Scientist: Which surface of the target, a bacterial YpoC-like domain-containing protein, does this 75-residue minibinder cover?

Target: MNHQEIIAKMSKLEEALDEYAKQRKIGRDASVTLLDEYYNLLIRYFNVINEVENYRLVTQESLRIVPFNIDERFAYIETRKHHYMGYQQMKTLKSELVKMYAAYRARHRLS

Starting binder: DVVEEVVRIFRKMLEKIYEDGELSEEERERRVDRAELKSFSIFDELLEDDDDIEEEKELYRRVQRLAREFRRRFR

Modelled complex:
């Protein structure tokens, strides 16, 4: 799955998850499964744009696209991914990664 | 009020960050981001798993607004 397909799937999940958030049902019913899927796609996206199989198995210095405080952010998300704030933090991180990767590709003339 | 308490704590963290004249803009943003995350963690601990999604939304809005006010004021 390439980076564009991952983002497309995450955006589709956001449509459903944002509706759960409006209805005050994040963390309830089917939203838990959707949140887990969103989380797994976020991790996959991070690995794919950094061209690693698993970011936890390499040094952070070898990663090319690393938001501020990434380890602390992932730790918070893992604890709270079934809650509104965890979902919000995942969306924030996804948005930052998309921007950073786009900037990276522009600097290196990648398509 | 738990939201007000956490916002007060966050404001103090921002004041310390912006008082430090030796921080680069990049390092300042790193510390603001960490302070936001810590504020959310403090909120979670104070609610003892009895969280309310509306309070989480309000905290997020208040934290974002306060960070923007400091960025605008202290460039």
């Amino acid at each position: 799955m390439n980076h564009q397909e991952i983002i497309a799937k995450m955006s589709k999940l956001e449509e459903a998850l944002d509706e759960y958030a409006k209805q005050r049902k994040i963390g309830r019913d089917a939203s838990v499964t959707l949140l887990d899927e969103y989380y797994n796609l976020l991790i996959r996206y991070f690995n794919v744009i950094n061209e690693v199989e698993n970011y936890r198995l390499v040094t952070q210095e070898s990663l090319r696209i690393v938001p501020f405080n990434i380890d602390e952010r992932f730790a918070y998300i893992e604890t709270r991914k079934h809650h509104y704030m965890g979902y919000q933090q995942m969306k924030t991180l996804k948005s930052e990664l998309v921007k950073m990767y786009a900037a990276y590709r522009a600097r290196h003339r990648l398509s | 009020d738990v939201v007000e308490e956490v916002v007060r704590i966050f404001r103090k963290m921002l004041e310390k960050i912006y008082e430090d004249g030796e921080l680069s803009e990049e390092e300042r943003e790193r510390r603001v981001d960490r302070a936001e995350l810590k504020s959310f963690s403090i909120f979670d601990e104070l609610l003892e798993d009895d969280d309310d999604i509306e309070e989480e939304k309000e905290l997020y809005r208040r934290v974002q607004r306060l960070a923007r006010e400091f960025r605008r004021r202290f460039r």

Colleague: Binder helices 2 and 3 cover the target's Phe68, Tyr76, Tyr84 and Met85, along with charged residues such as Arg24, Glu72 and Arg80. Every structure and binding outcome here is computed, not measured. Each round alters the parent, the best design so far.

Scientist: Do E54D and K57L push affinity up or down?

Colleague: Far down, in the prediction, so the parent stays. Binder Asp54 keeps the salt bridge to target Arg24. Leu57 rests against target Arg24 and Tyr84 but loses lysine's hydrogen bond to the Ala21 backbone. This round cannot separate the swaps.

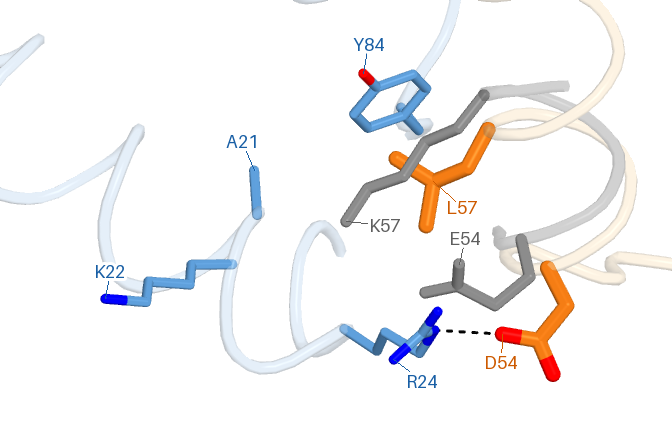
K57L and E54D near target Ala21, Arg24 and Tyr84, with old side chains gray, new ones orange and target residues blue. Dashes in these pictures mark polar contacts in a single prediction; the discussion ignores those that don't recur across predictions.

Scientist: How does K57M compare with the parent?

Colleague: It is predicted to outperform it, and becomes the parent. Binder Met57 keeps target Tyr84 and also gives up the Ala21 bond, so that bond looks dispensable. A flexible, unbranched hydrophobic chain may fit well here.

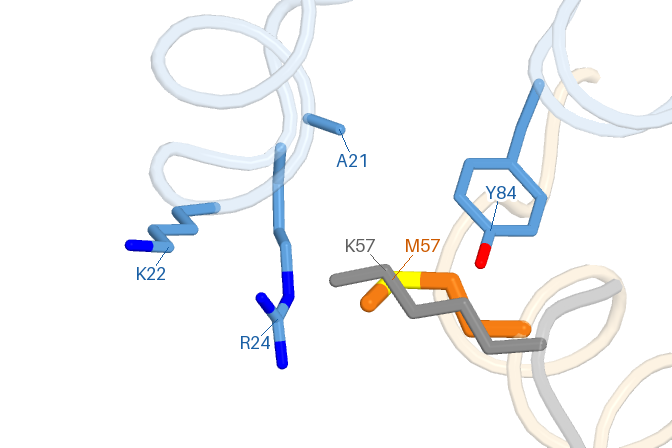
K57M near target Ala21, Arg24 and Tyr84.

Scientist: Is binding worse or better with E54Y and E56W?

Colleague: Far worse, as modelled. Binder Tyr54 still touches target Arg24, and Trp56 meets target His83, Tyr84 and Met85, but the salt bridges to Arg24 and Arg80 disappear. Aromatic bulk apparently cannot replace the pair of acids.

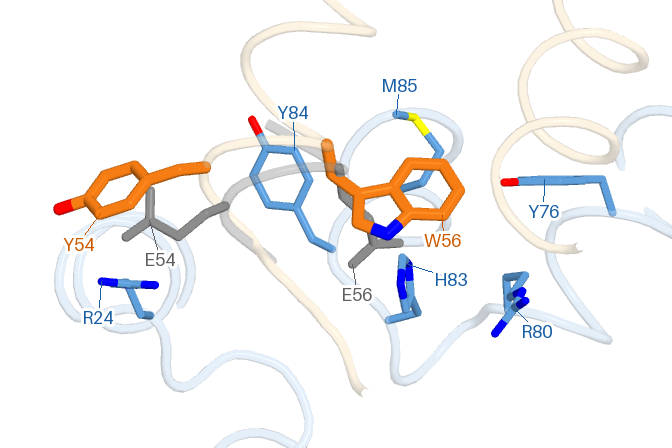
E56W and E54Y near target Arg24, Arg80, His83, Tyr84 and Met85.

Scientist: Is binding lost with F40L and I53Q?

Colleague: No, predicted binding improves, and both swaps carry forward. Binder Leu40 keeps phenylalanine's contacts with target Tyr76, Met85 and Gln89. The amide of Gln53 adds hydrogen bonds to the target backbone at Ala21, Lys25 and Ile26. Either swap could be responsible.

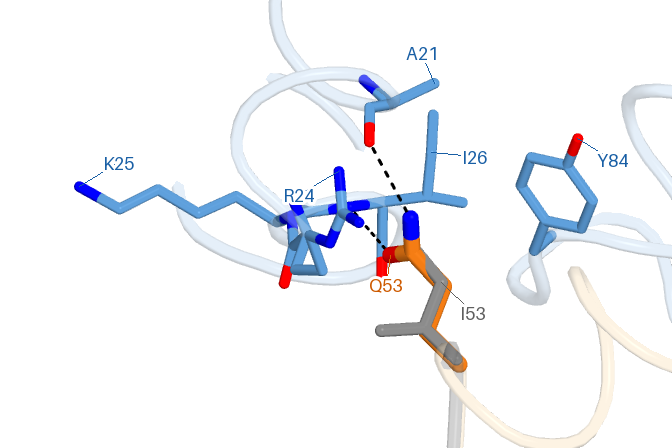
I53Q near target Ala21, Arg24, Lys25 and Ile26.

Scientist: Is R30K with L37Y better, worse or the same?

Colleague: Worse, by prediction. Binder Lys30 keeps arginine's contacts, while Tyr37 adds target Tyr76 and Gln89 to leucine's partners, Glu72 and Arg73. The contacts don't explain the decline.

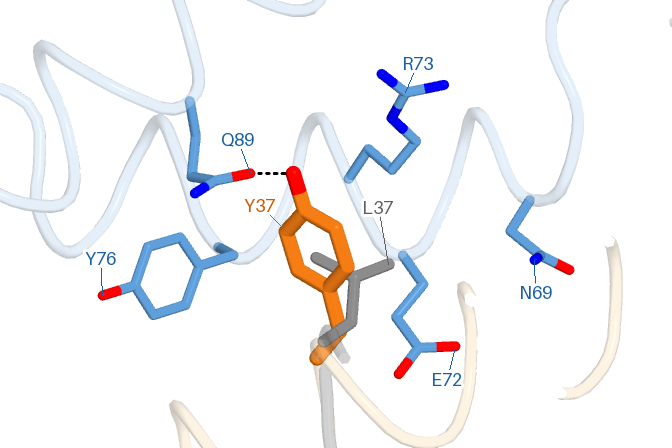
L37Y near target Glu72, Arg73, Tyr76 and Gln89.

Scientist: Give R30H with E56H a label: better, worse or tie.

Colleague: Worse, by a large computed margin. Binder His30 loses the backbone hydrogen bond to target Asn69. His56 touches only target Met85, giving up the Arg80 salt bridge and bonds to the Tyr84 and Met85 backbone. Losses at either position might matter.

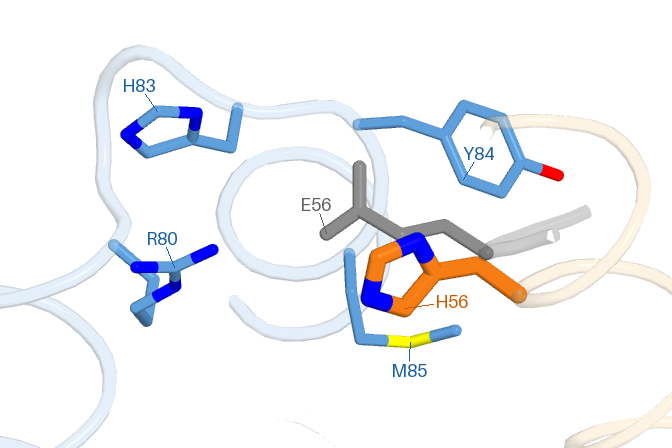
E56H near target Arg80, Tyr84 and Met85.

Scientist: Which way do E5R and Q53F move affinity?

Colleague: Down, the prediction says. Binder position 5, in helix 1, makes no lasting target contact either way. Phe53 lies against target Ala21, Arg24, Ile26 and Tyr84 without glutamine's hydrogen bonds. The ring may fit poorly, though its effect isn't isolated.

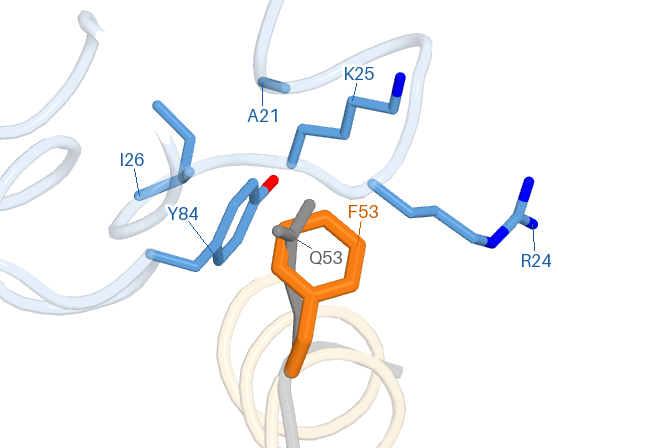
Q53F near target Ala21, Arg24, Ile26 and Tyr84.

Scientist: How does E54D alone measure up to the parent?

Colleague: It matches closely in predicted affinity, so the parent keeps Glu54. The shorter acid still pairs with target Arg24. That points to K57L as the first round's problem, although the parent has since changed.

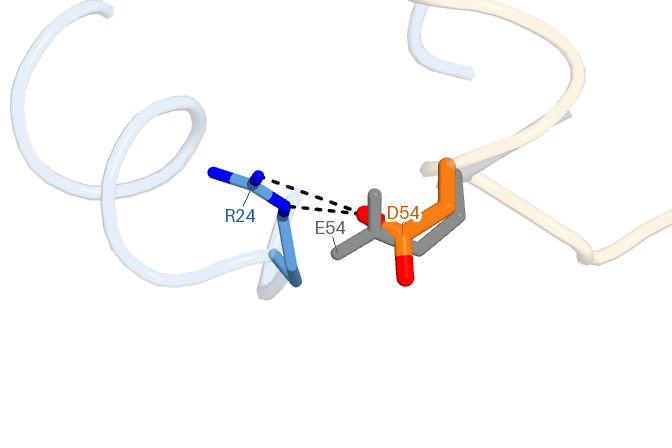
E54D beside target Arg24.

Scientist: Is binding to the target worse or better with S41D?

Colleague: Neither, as computed. Serine and aspartate at this helix 2 position both merely graze target Tyr76, so there seems little to gain or lose.

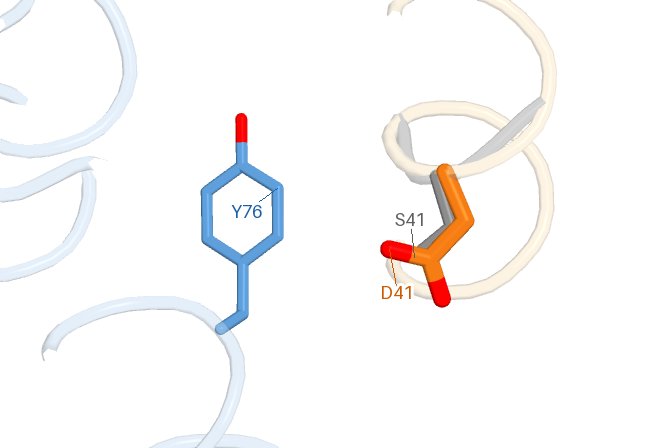
S41D beside target Tyr76.

Scientist: Do D44A and Y60W cost any binding?

Colleague: No, it is predicted to hold. Binder Ala44 loses the salt bridge to target Arg80, while the larger Trp60 reaches target Gln89 as well as Met85 and Gln88. A loss and a gain may cancel. Neither swap is kept.

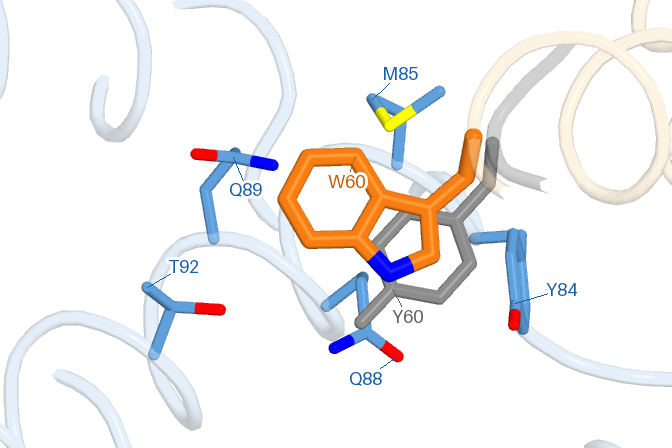
Y60W near target Met85, Gln88 and Gln89.

Scientist: Is L37Q with L59Y better than the parent, worse or the same?

Colleague: Much worse, in the model. Binder Gln37 keeps target Arg73 but loses Glu72, and Tyr59 touches target Met85 as leucine does. Binder Arg30 and Glu56 also lose hydrogen bonds. Both swaps add polarity where a nonpolar side chain may be preferred.

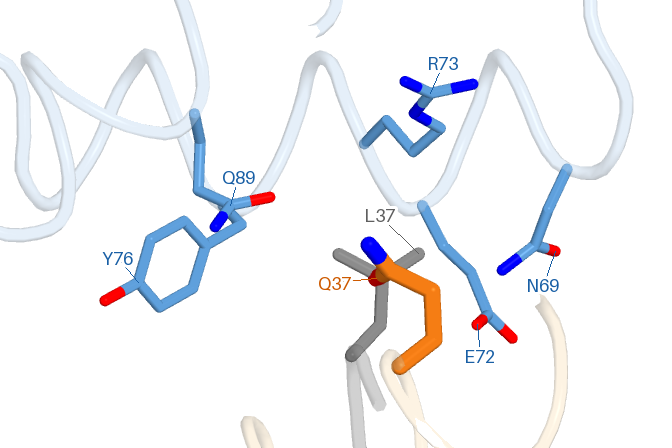
L37Q near target Glu72, Arg73 and Tyr76.

Scientist: Better, worse or tie for D44V?

Colleague: Worse, as predicted. Binder Val44 still touches target Arg80 but cannot pair with its charge, although binder Asp51 picks up a salt bridge there. Since alanine is tolerated alongside Y60W, valine's branched shape, awkward in helices, may matter as well as the missing charge.

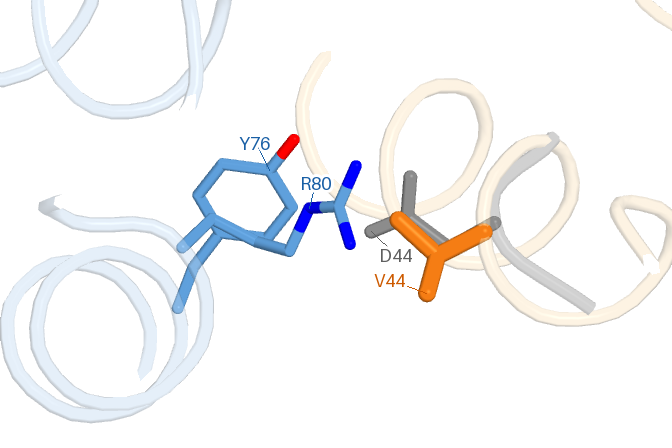
D44V near target Tyr76 and Arg80.

Scientist: Do L40K and D51T raise or lower affinity?

Colleague: They lower predicted affinity sharply. Binder Lys40 loses target Gln89 and puts a charge against Tyr76 and Met85, probably a costly place to bury one. In the binder's loop, Thr51 nearly lets go of target His83, and binder Glu56 loses its bridge to target Arg80.

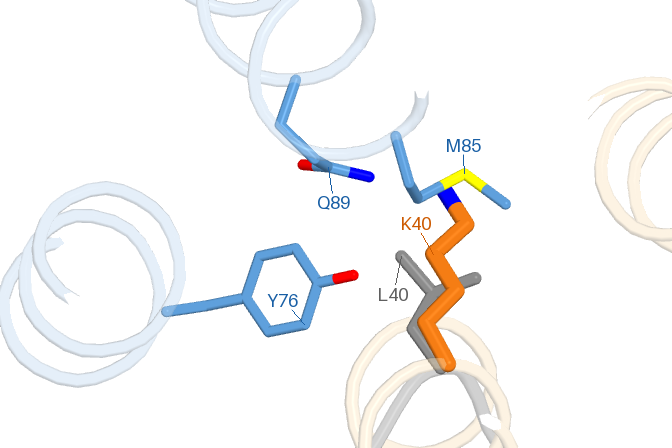
L40K near target Tyr76, Met85 and Gln89.

Scientist: How does the reversal Q53I compare with the parent?

Colleague: The two are predicted to be about level, so Gln53 stays. Binder Ile53 touches only target Arg24, with none of the backbone hydrogen bonds. Those bonds apparently add little, which suggests F40L supplies the earlier gain.

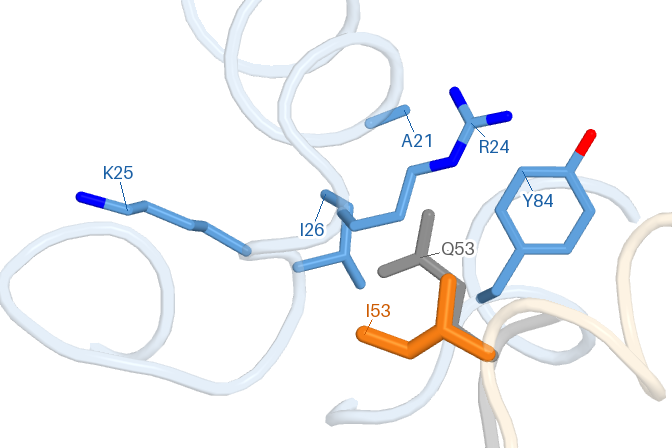
Q53I near target Ala21, Arg24, Lys25 and Ile26.

Scientist: Is binding worse or better with D33S and D51P?

Colleague: Essentially unchanged, as modelled. Binder Ser33 removes a negative charge near target Glu96 but only skims Phe68 and Asn69. Pro51 scarcely reaches target His83. Binder Glu56 again loses its salt bridge, so that loss alone is unlikely to explain the drop with L40K and D51T.

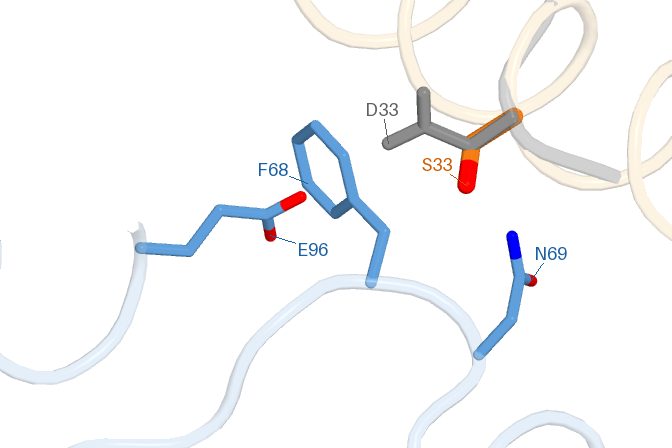
D33S near target Phe68, Asn69 and Glu96.

Scientist: Is binding lost with R34E and Q53D?

Colleague: Yes, predicted binding declines. Binder Glu34 gives up arginine's hydrogen bond to target Asn69 and its salt bridge to Glu72, which may now repel it. Asp53 retains only target Arg24. The blame could lie with either.

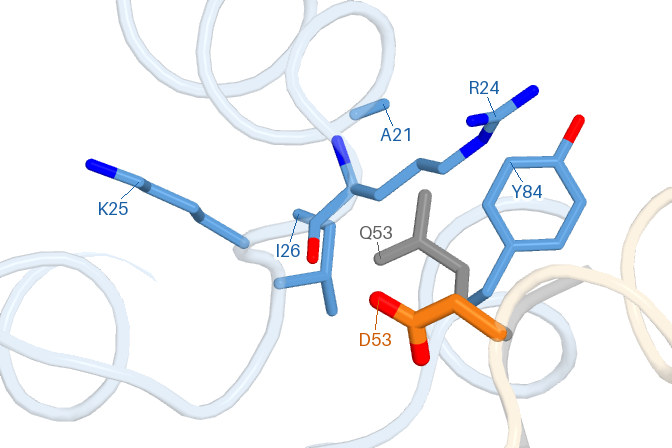
Q53D near target Ala21, Arg24, Lys25 and Ile26.

Scientist: Is R34L with D51Q better, worse or the same?

Colleague: About the same, by prediction. Binder Leu34 lies against target Asn69 and Glu72 without polar bonds, and Gln51 only brushes target Arg80 and His83. The parent keeps Arg34, but packing seems able to replace its salt bridge.

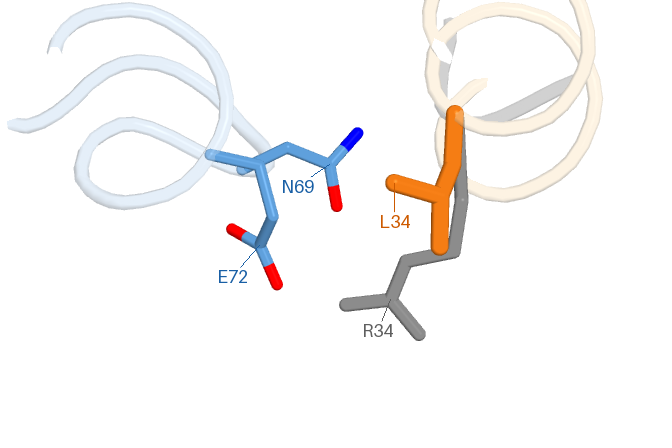
R34L near target Asn69 and Glu72.

Scientist: How would you label D50F with E56R: better, worse or tie?

Colleague: Far worse, as computed. The variant cannot be placed reliably, so its contacts are unknown. In the parent, Asp50 and Glu56 both pair with target Arg80. Removing both acids and adding a positive charge plausibly turns attraction into repulsion.

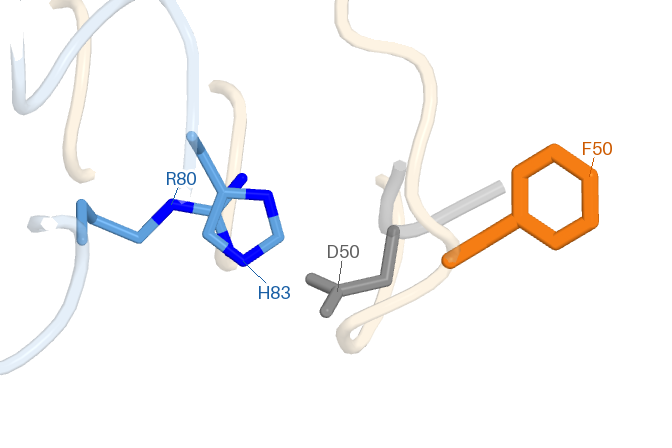
D50F, laid onto the parent's pose, near target Arg80 and His83.

Scientist: Do D33I and L59F push affinity up or down?

Colleague: Up, in the prediction, making this the parent. Binder Ile33 removes the acid near target Glu96 and settles against Phe68, Asn69 and Arg73. Phe59 keeps leucine's contact with target Met85, now joined by binder Phe43, and binder Glu36 gains a hydrogen bond to target Gln89. More hydrophobic coverage may help, but neither swap is tested alone.

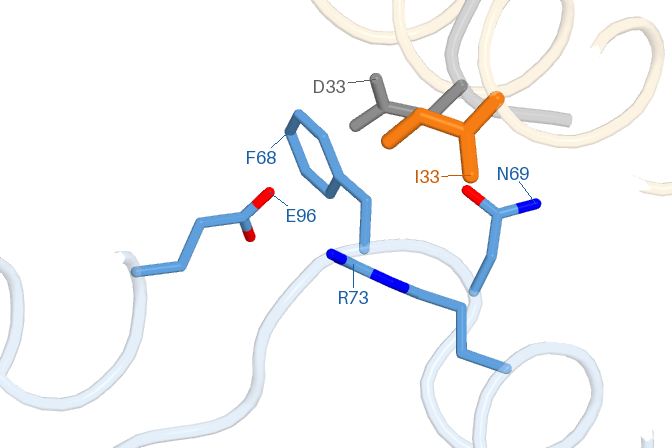
D33I near target Phe68, Asn69, Arg73 and Glu96.

Scientist: Which design is best overall?

Colleague: That one, carrying D33I, F40L, I53Q, K57M and L59F. It is predicted to bind far better than the start, with a confidently modelled interface.

Final binder: DVVEEVVRIFRKMLEKIYEDGELSEEERERRVIRAELKSLSIFDELLEDDDDQEEEMEFYRRVQRLAREFRRRFR

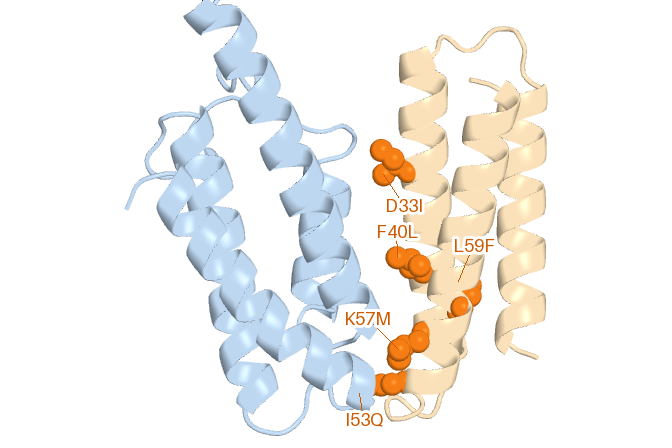
The final complex, with the target pale blue, the binder pale orange and side chains that differ from the start as orange spheres.

Scientist: What does this target want from a binder?

Colleague: The predictions favor hydrophobic side chains along both contacting helices. In helix 2, that means Ile33 by target Phe68, Leu37 by target Glu72 and Arg73, and Leu40 by target Tyr76 and Met85. In helix 3, it means Met57 and Phe59 over target Tyr84 and Met85. The evidence is cleanest for Met57, then Leu40.

They also favor acids around target Arg80, at binder positions 44, 50 and especially 56. Every variant replacing Glu56 fares far worse, though each includes another swap. Binder position 54 accepts either acid, and 53 takes glutamine or isoleucine.

Judging mostly from paired swaps, the predictions disfavor lysine at binder position 40, glutamate at 34, tyrosine or glutamine at 37, valine at 44, phenylalanine or aspartate at 53, and leucine at 57. Extra contacts or hydrogen bonds alone do not guarantee better predicted binding.